The binder covers a patch of proline-rich loops, a short run of charged residues and part of an alanine-rich helix on a DUF2635 domain-containing protein from Sphingomonas. It is an antibody Fv, with VH and VL each numbered sequentially. All structures and outcomes here are computed, so every statement about binding is a prediction from a modelled interface.

Target: MSDRRFIKPAPGLSVHDPETGRPLVPQGRGVAWNSWWQRRWNDRDVIATTEAEIAAAEKAAEKAAAKAATKPAEGSTEQ

Starting design: VH: EVQLQQSGAELVKPGASVKLSCTASGFSITDLIVHWVKQRPEKGLEWIGRIIIYKGDIKYDPKFQDKATITADTSSNTAYLQLSSLTSEDTAVYYCAGLDFTYTAYWGQGTTLTVSS VL: DIQMTQSPASLSASVGETVTITCRASGNIYGYLAWYQQKQGKSPQLLVYNAFNLADGVPSRFSGSGSGTQYSLKINSLQPEDFGSYYCQHALYIPKTFGGGTKLEIK

Predicted starting complex, target first:
Amino acid sequence: MSDRRFIKPAPGLSVHDPETGRPLVPQGRGVAWNSWWQRRWNDRDVIATTEAEIAAAEKAAEKAAAKAATKPAEGSTEQ
Amino acid sequence: EVQLQQSGAELVKPGASVKLSCTASGFSITDLIVHWVKQRPEKGLEWIGRIIIYKGDIKYDPKFQDKATITADTSSNTAYLQLSSLTSEDTAVYYCAGLDFTYTAYWGQGTTLTVSS
Amino acid sequence: DIQMTQSPASLSASVGETVTITCRASGNIYGYLAWYQQKQGKSPQLLVYNAFNLADGVPSRFSGSGSGTQYSLKINSLQPEDFGSYYCQHALYIPKTFGGGTKLEIK
Repeated sequence: MSDRRFIKPAPGLSVHDPETGRPLVPQGRGVAWNSWWQRRWNDRDVIATTEAEIAAAEKAAEKAAAKAATKPAEGSTEQ
Repeated sequence: EVQLQQSGAELVKPGASVKLSCTASGFSITDLIVHWVKQRPEKGLEWIGRIIIYKGDIKYDPKFQDKATITADTSSNTAYLQLSSLTSEDTAVYYCAGLDFTYTAYWGQGTTLTVSS
Repeated sequence: DIQMTQSPASLSASVGETVTITCRASGNIYGYLAWYQQKQGKSPQLLVYNAFNLADGVPSRFSGSGSGTQYSLKINSLQPEDFGSYYCQHALYIPKTFGGGTKLEIK
């Protein structure tokens, strides 16, 4: 098993996620620990979180999306 | 109690410089990311820049790059915003805001700057 | 630079109504969005961070939602203390731009 850790961006910061090519999601994710993530940790760009906290944040986001869509299906075409 | 206390109102002439202060109490300023925000009544909120004090990392909105200088003095627990070559466009309320590692946000009370001949 | 387009610019509503304020980013901000409330003559206060998370002490009648470029703040069952101005801000890139604001007034 690889060294897997659960991390998120430090509050007020954003960090590149080399695995996805996008910013690390604000709630964080589990990563295979390597030298790139160790440098982010040493620079205080990321902090520890837990699988449970990530799951709770994702559940809250799903609940918020359902609440925002209380009207019939997405109908707005204006941006 | 943690709070950010800003310096008092300033009335200055065009062309001058001013240095606004933002002092943390109940908390070390090195534990915050300190942001500076400008507010004019018709323009809403404008982000000027921020300092991450423990990294010495300072970033500005490019449109304020030549107007504003952000610094901090950890011994006095104070962040500063210096504005140079003042014009009437700099008349505004200036806020400092801090964000800590628990997502608690702190706002100073604002400093009113009036630039008038 | 990411531009934040906030709508509506102003809104009149009665106590007890439900309102929604929207904010559109000119590029993907990946959930890095905050909402602020500012009452007349006061400093702004954080309501929502990371698109959905309520700041400490914020009543549950507030909720944030959205992803990508489209975000919303919903206020259920408006209370007298909810009237004031609201701003979104993205927190991803430099500069961390604000939306133009929404003034929420009592009808």

## Step 1: VH 102 and VL 30

VH Thr102 grazes the target's Pro11, while VL Tyr30 rests against its Arg22 and Pro23. What happens on changing VH threonine 102 to valine and VL tyrosine 30 to asparagine?

Result: The design is far less likely to bind than the start, by the model, and has no reliable placement. Losing the ring against Pro23 may matter, though either change could be responsible.

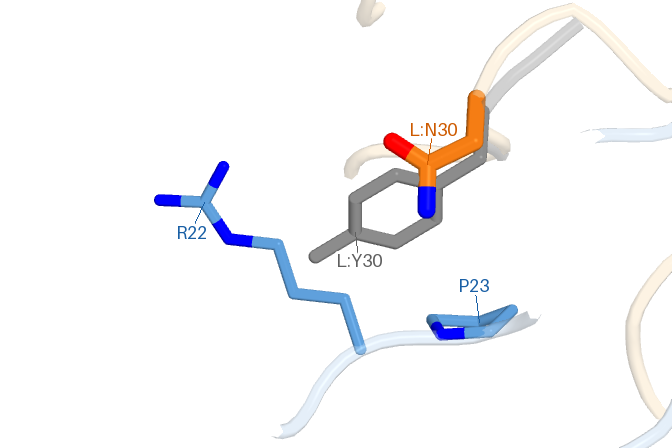
VL tyrosine 30 to asparagine, overlaid on the earlier pose near Arg22 and Pro23, with the old side chain gray, the new one orange and the target blue. Dashes in these pictures mark polar contacts in a single prediction; the text goes by what most predictions agree on, which may be fewer bonds.

## Step 2: VH 99 and VL 32

VH Leu99 contacts the target's Pro11. VL Tyr32 touches Ser14 and Pro26 and hydrogen-bonds to the Leu24 backbone. How do VH leucine 99 to aspartate and VL tyrosine 32 to tryptophan fare?

Result: The modelled interface deteriorates sharply, leaving no dependable pose. Aspartate probably suits a nonpolar proline poorly, and tryptophan lacks tyrosine's hydroxyl.

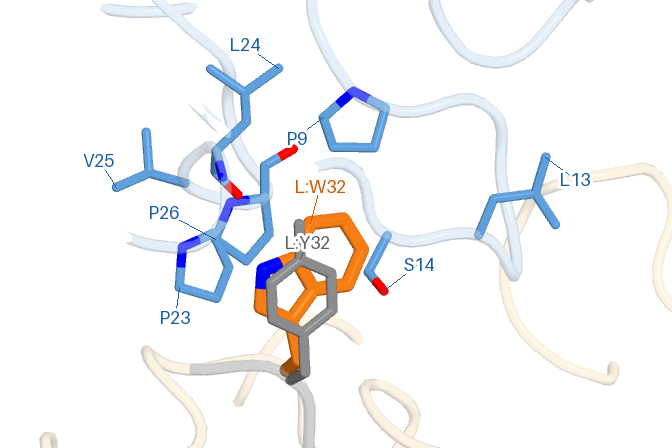
VL tyrosine 32 to tryptophan, overlaid near Ser14, Leu24 and Pro26.

## Step 3: VL 32 and 92

VL Leu92 lies against the target's Pro23, its backbone hydrogen-bonding to Ser14. What if VL leucine 92 to methionine accompanies tyrosine 32 to aspartate, beside Pro26?

Result: This is a much poorer predicted binder, with no settled position. Aspartate may be too short and polar to replace the ring.

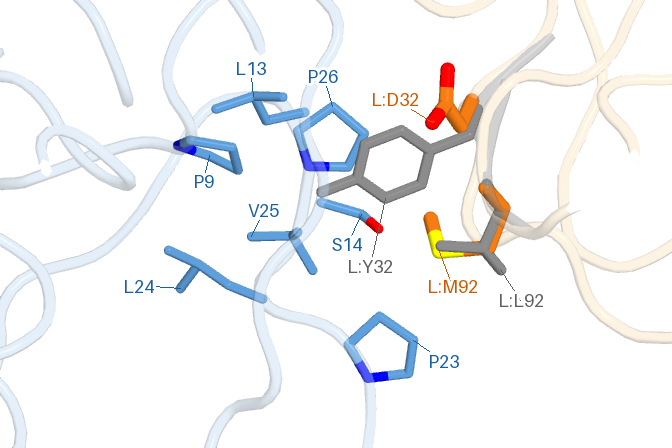
VL tyrosine 32 to aspartate and leucine 92 to methionine, overlaid near Ser14, Pro23 and Pro26.

## Step 4: VH 54

VH Tyr54, in CDR-H2, leans on the target's Arg44. What does tyrosine 54 to tryptophan do alone?

Result: The change is expected to enhance affinity and enters the running best. Trp54 keeps the Arg44 contact, and VH Phe101 joins it there. The broader ring plausibly offers arginine more surface to lie against.

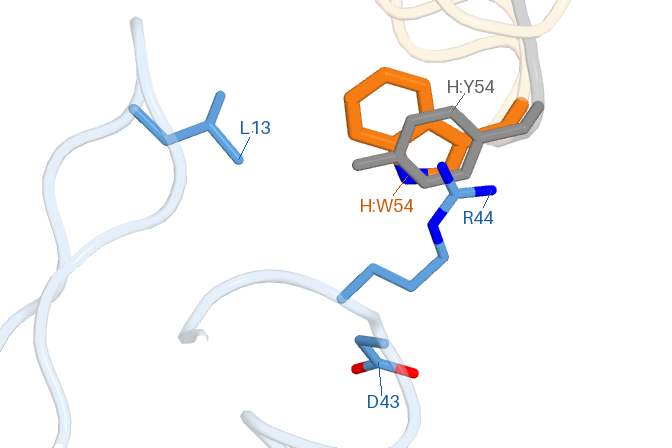
VH tyrosine 54 to tryptophan, beside Leu13, Asp43 and Arg44.

## Step 5: VH 54 and VL 30

Both VH Trp54 and VL Tyr30 contact target arginines, Arg44 and Arg22 respectively. What follows from VH tryptophan 54 to tyrosine with VL tyrosine 30 to tryptophan?

Result: The modelled interaction gets much weaker, and the placement becomes uncertain. This undoes the previous gain, and the bulkier ring at VL 30 probably adds a cost here.

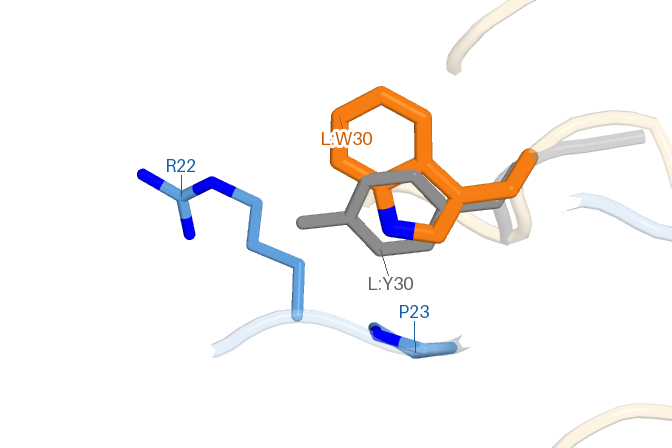
VL tyrosine 30 to tryptophan, overlaid near Arg22 and Pro23.

## Step 6: VL 50 and 92

VL Asn50 touches the target's Pro26, and VL Leu92 its Pro23. How do asparagine 50 to tyrosine and leucine 92 to phenylalanine perform?

Result: The pair is expected to reduce affinity greatly. No trustworthy pose emerges, so crowding by the larger rings is only a guess.

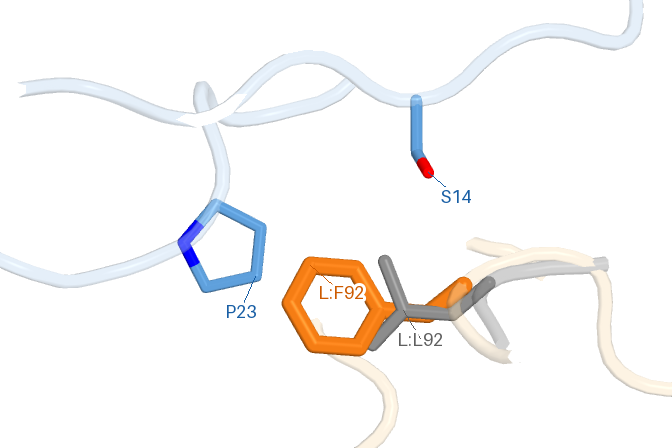
VL leucine 92 to phenylalanine, overlaid near Ser14 and Pro23.

## Step 7: VH 103 and VL 30

VH Tyr103 and VL Tyr30 meet the target's Pro11 and Pro23 respectively. What about VH tyrosine 103 to arginine with VL tyrosine 30 to glutamine?

Result: By the model, binding is far less likely, with no convincing placement. Flexible polar side chains may cover these prolines less well than rings do.

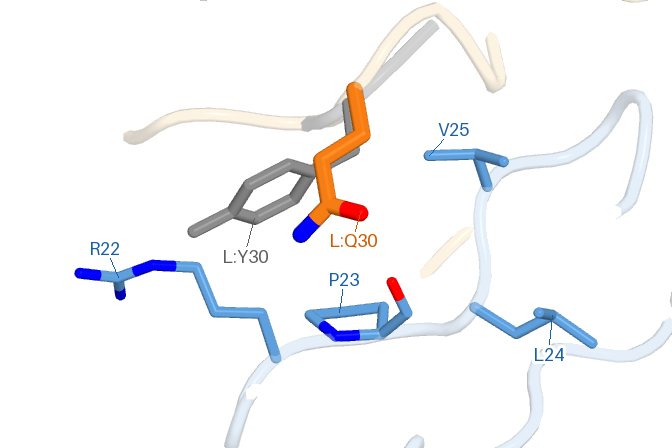
VL tyrosine 30 to glutamine, overlaid near Arg22 and Pro23.

## Step 8: VH 55 and VL 32

VH Lys55 touches the target's Asp43 and forms a salt bridge with Asp45, while VL Tyr32 bonds to its Leu24 backbone. What comes of VH lysine 55 to serine and VL tyrosine 32 to arginine?

Result: A large deterioration of the modelled interface leaves the pose unresolved. Serine cannot supply the salt bridge, and the VL ring is gone too, so the causes are entangled.

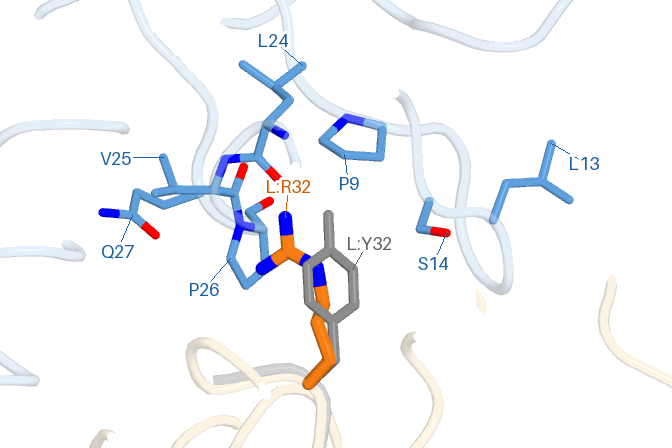
VL tyrosine 32 to arginine, overlaid near Ser14, Leu24 and Pro26.

## Step 9: VL 31 and 51

VL Gly31 only brushes the target's Pro26, and VL Ala51 has no lasting contact. What is the effect of glycine 31 to leucine and alanine 51 to threonine?

Result: The design is a better predicted binder, and both changes join the running best. Leu31 packs against Pro26, while Thr51 stays off the target. Added nonpolar contact is a plausible explanation, though neither change is tested alone.

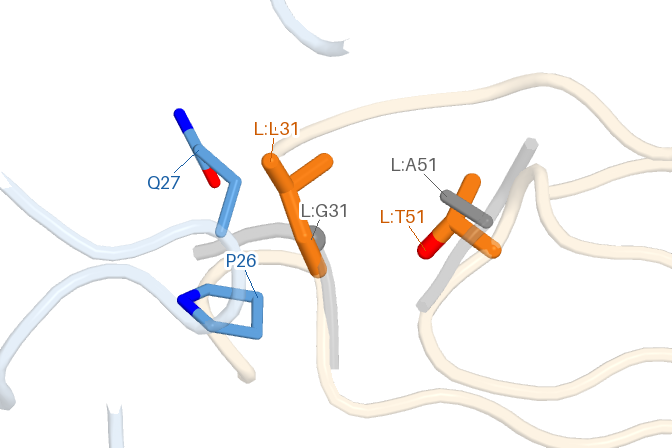
VL glycine 31 to leucine and alanine 51 to threonine, near Pro26 and Gln27.

## Step 10: VH 57 and VL 94

Neither VH Asp57 nor VL Ile94 consistently touches the target. How do VH aspartate 57 to glutamate and VL isoleucine 94 to proline fare?

Result: The modelled interaction gets stronger, and both changes carry forward. Neither new residue makes steady contact, but the VL framework meets the target's tail: VL Ser7 hydrogen-bonds to Glu74, VL Pro8 touches Gly75, and VL Glu17 touches Gln79. Local contacts do not explain this distant shift.

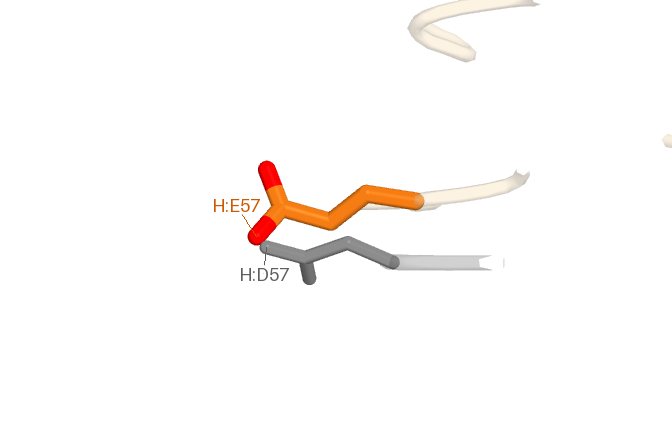
VH aspartate 57 to glutamate, with no target residue close enough to draw.

## Step 11: VH 101 and 103

In CDR-H3, VH Phe101 now contacts the target's Ala10 and Ile47, and VH Tyr103 its Pro11. What happens with phenylalanine 101 to serine and tyrosine 103 to asparagine?

Result: The modelled interface deteriorates. Asn103 still meets Pro11, but Ser101 only skims Pro11 and Ile47, and the recently gained tail contacts vanish. Serine is probably too small and polar for this patch.

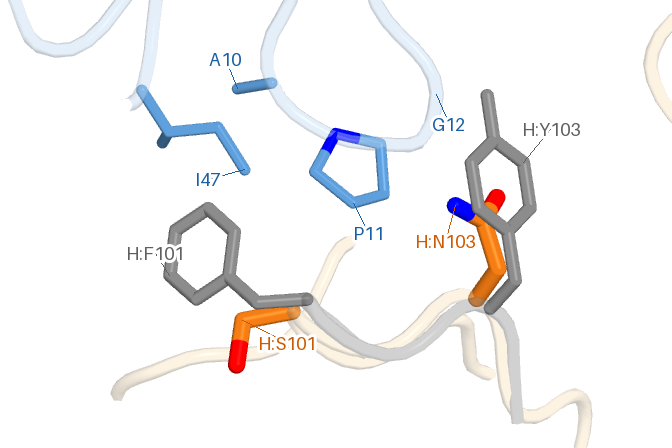
VH phenylalanine 101 to serine and tyrosine 103 to asparagine, near Ala10, Pro11 and Ile47.

## Step 12: VH 103 and VL 30

VH Tyr103 rests on the target's Pro11, and VL Tyr30 on Arg22 and Pro23. What if the changes are VH tyrosine 103 to leucine and VL tyrosine 30 to tryptophan?

Result: These changes are expected to reduce affinity. Both new residues keep the same partners, so the contacts offer no clear reason.

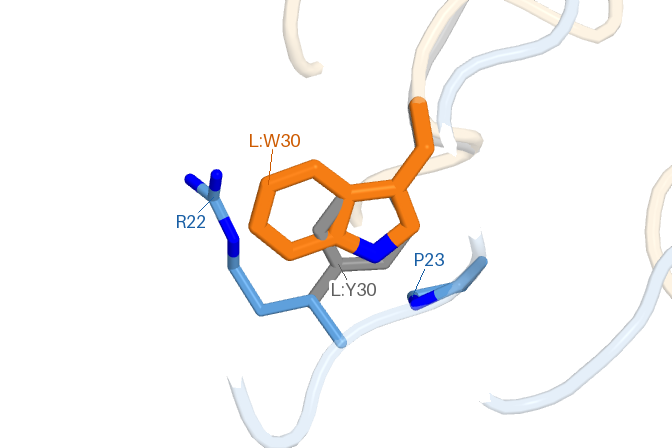
VL tyrosine 30 to tryptophan, beside Arg22 and Pro23.

## Step 13: VH 103 and 105

Unlike VH Tyr103 on the target's Pro11, VH Ala105 has no regular partner. How does tyrosine 103 to asparagine do with alanine 105 to leucine?

Result: Predicted binding is about unchanged, and the running best stands. Asn103 holds Pro11 and Leu105 stays clear, while the VH Phe101 contact with Ile47 and VL Glu17 contact with Gln79 lapse. This apparent tolerance of asparagine points to Ser101 as the likelier problem in step 11.

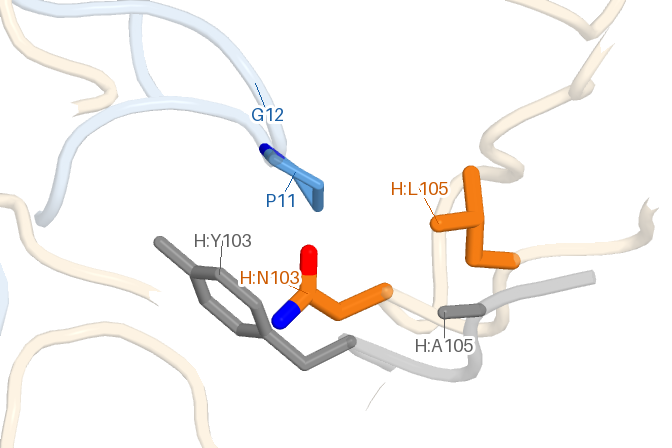
VH tyrosine 103 to asparagine and alanine 105 to leucine, near Pro11 and Gly12.

## Step 14: VH 54 and VL 31

VH Trp54 covers the target's Arg44, and VL Leu31 its Pro26. What do VH tryptophan 54 to arginine and VL leucine 31 to glycine bring?

Result: The variant is a poorer predicted binder. Arg54 touches Arg44 and hydrogen-bonds to its backbone, but Gly31 hardly reaches Pro26. VL Phe52 gains Ala57, while contacts with Asp43, Ile47 and Glu74 slip. The new bond seemingly cannot offset the lost packing.

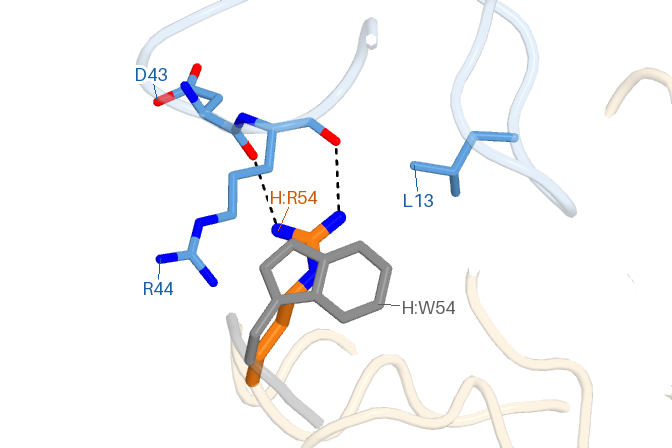
VH tryptophan 54 to arginine, beside Leu13, Asp43 and Arg44.

## Step 15: VL 31 and 52

VL Leu31 sits on the target's Pro26, and VL Phe52 on Ala61 and Ala64 in the helix. What about leucine 31 to glutamate with phenylalanine 52 to serine?

Result: The modelled interaction gets weaker. Glu31 scarcely meets Pro26, Ser52 keeps only Ala61, and VL Glu17 loses Gln79. Both target surfaces are nonpolar and probably suit polar replacements poorly.

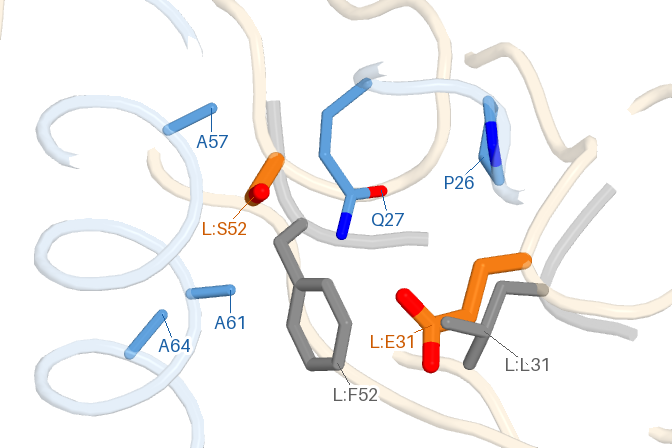
VL leucine 31 to glutamate and phenylalanine 52 to serine, near Pro26, Ala61 and Ala64.

## Step 16: VH 33 and VL 52

VH Ile33 nestles against the target's Gly12 and Leu13, while VL Phe52 spans the two helix alanines. How do VH isoleucine 33 to valine and VL phenylalanine 52 to glycine fare?

Result: The design is less likely to bind, by the model. Val33 just grazes Pro11 and Leu13, Gly52 leaves the helix, and tail contacts at Glu74 and Gly75 drop away. Both side chains appear too short.

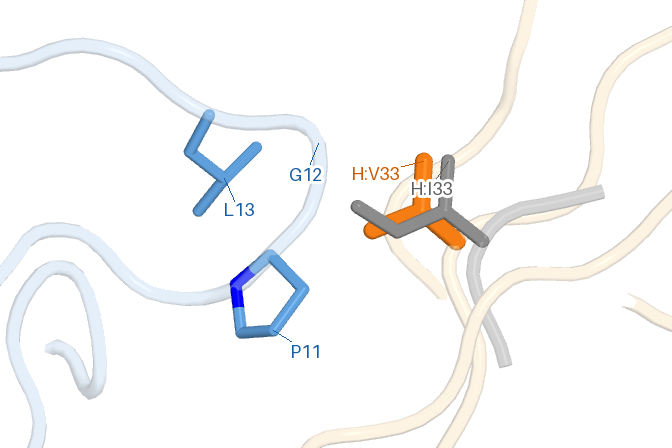
VH isoleucine 33 to valine, near Pro11, Gly12 and Leu13.

## Step 17: VH 54 and VL 92

VH Trp54 lies on the target's Arg44, and VL Leu92 meets Ser14 and Pro23. What follows from VH tryptophan 54 to arginine with VL leucine 92 to phenylalanine?

Result: The modelled interface deteriorates greatly. Arg54 bonds to the Asp43 and Arg44 backbones but brings its positive charge close to Arg44's. Phe92 touches Ser14 and Pro23 without the backbone hydrogen bond, and several tail contacts disappear. Repulsion and the missing bond may both contribute.

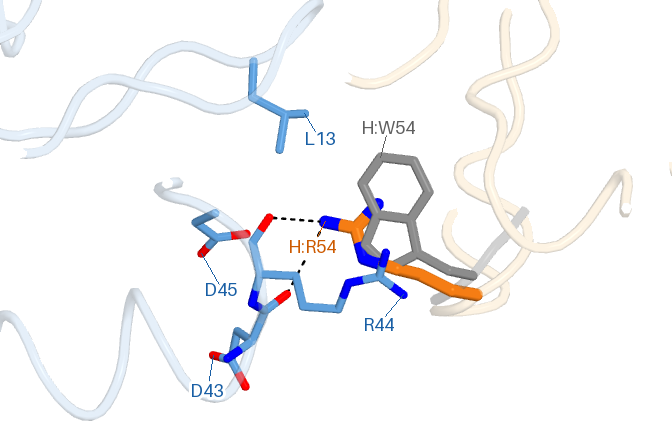
VH tryptophan 54 to arginine, beside Asp43, Arg44 and Asp45.

## Step 18: VL 32

VL Tyr32 packs against the target's Ser14 and Pro26 and bonds to the Leu24 backbone. What does tyrosine 32 to histidine do alone?

Result: This single change is expected to reduce affinity sharply. His32 keeps the same partners and a bond to Leu24, so the contacts do not explain the drop. Its smaller, more polar ring may fit less closely.

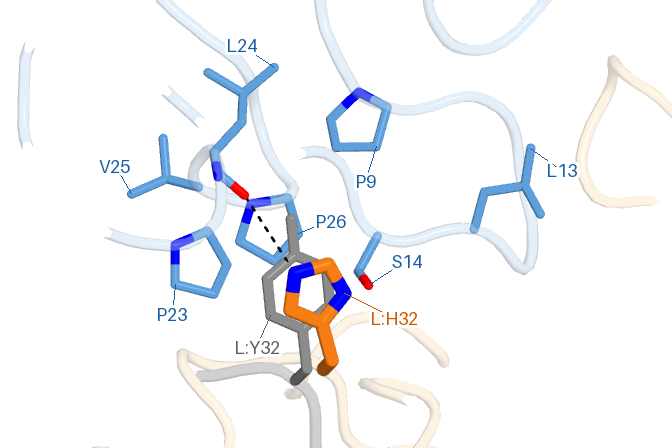
VL tyrosine 32 to histidine, among Ser14, Leu24 and Pro26.

## What the target wants

The best design comes from step 10 and carries VH Trp54 and Glu57 with VL Leu31, Thr51 and Pro94. It is a far better predicted binder than the start, with a moderately confident modelled interface.

Final design: VH: EVQLQQSGAELVKPGASVKLSCTASGFSITDLIVHWVKQRPEKGLEWIGRIIIWKGEIKYDPKFQDKATITADTSSNTAYLQLSSLTSEDTAVYYCAGLDFTYTAYWGQGTTLTVSS VL: DIQMTQSPASLSASVGETVTITCRASGNIYLYLAWYQQKQGKSPQLLVYNTFNLADGVPSRFSGSGSGTQYSLKINSLQPEDFGSYYCQHALYPPKTFGGGTKLEIK

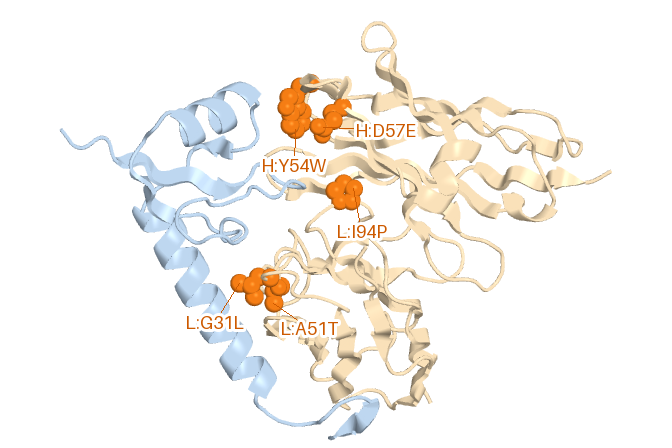
The final complex, with the target pale blue, the binder pale orange and side chains that differ from the start as orange spheres.

The predictions favor nonpolar and aromatic cover for the target's loops. The clearest evidence, from single changes, supports tyrosine at VL 32 between Ser14 and Pro26, and tryptophan at VH 54 against Arg44.

Paired changes suggest keeping VL Tyr30 and Leu92 on Pro23, VL Leu31 on Pro26 and VL Phe52 on the helix. In VH, they support Ile33 on Leu13, Leu99 on Pro11, Phe101 on Ala10 and Ile47, and a positive Lys55 opposite Asp45. VH 103 seems more tolerant. The target's tail also lies along the VL framework, but those contacts shift with distant changes and deserve less trust.

The predictions disfavor replacing VL Tyr32, placing arginine against Arg44, enlarging VL 30 or 92 to bulkier rings, and putting small or charged side chains where the binder covers nonpolar surface.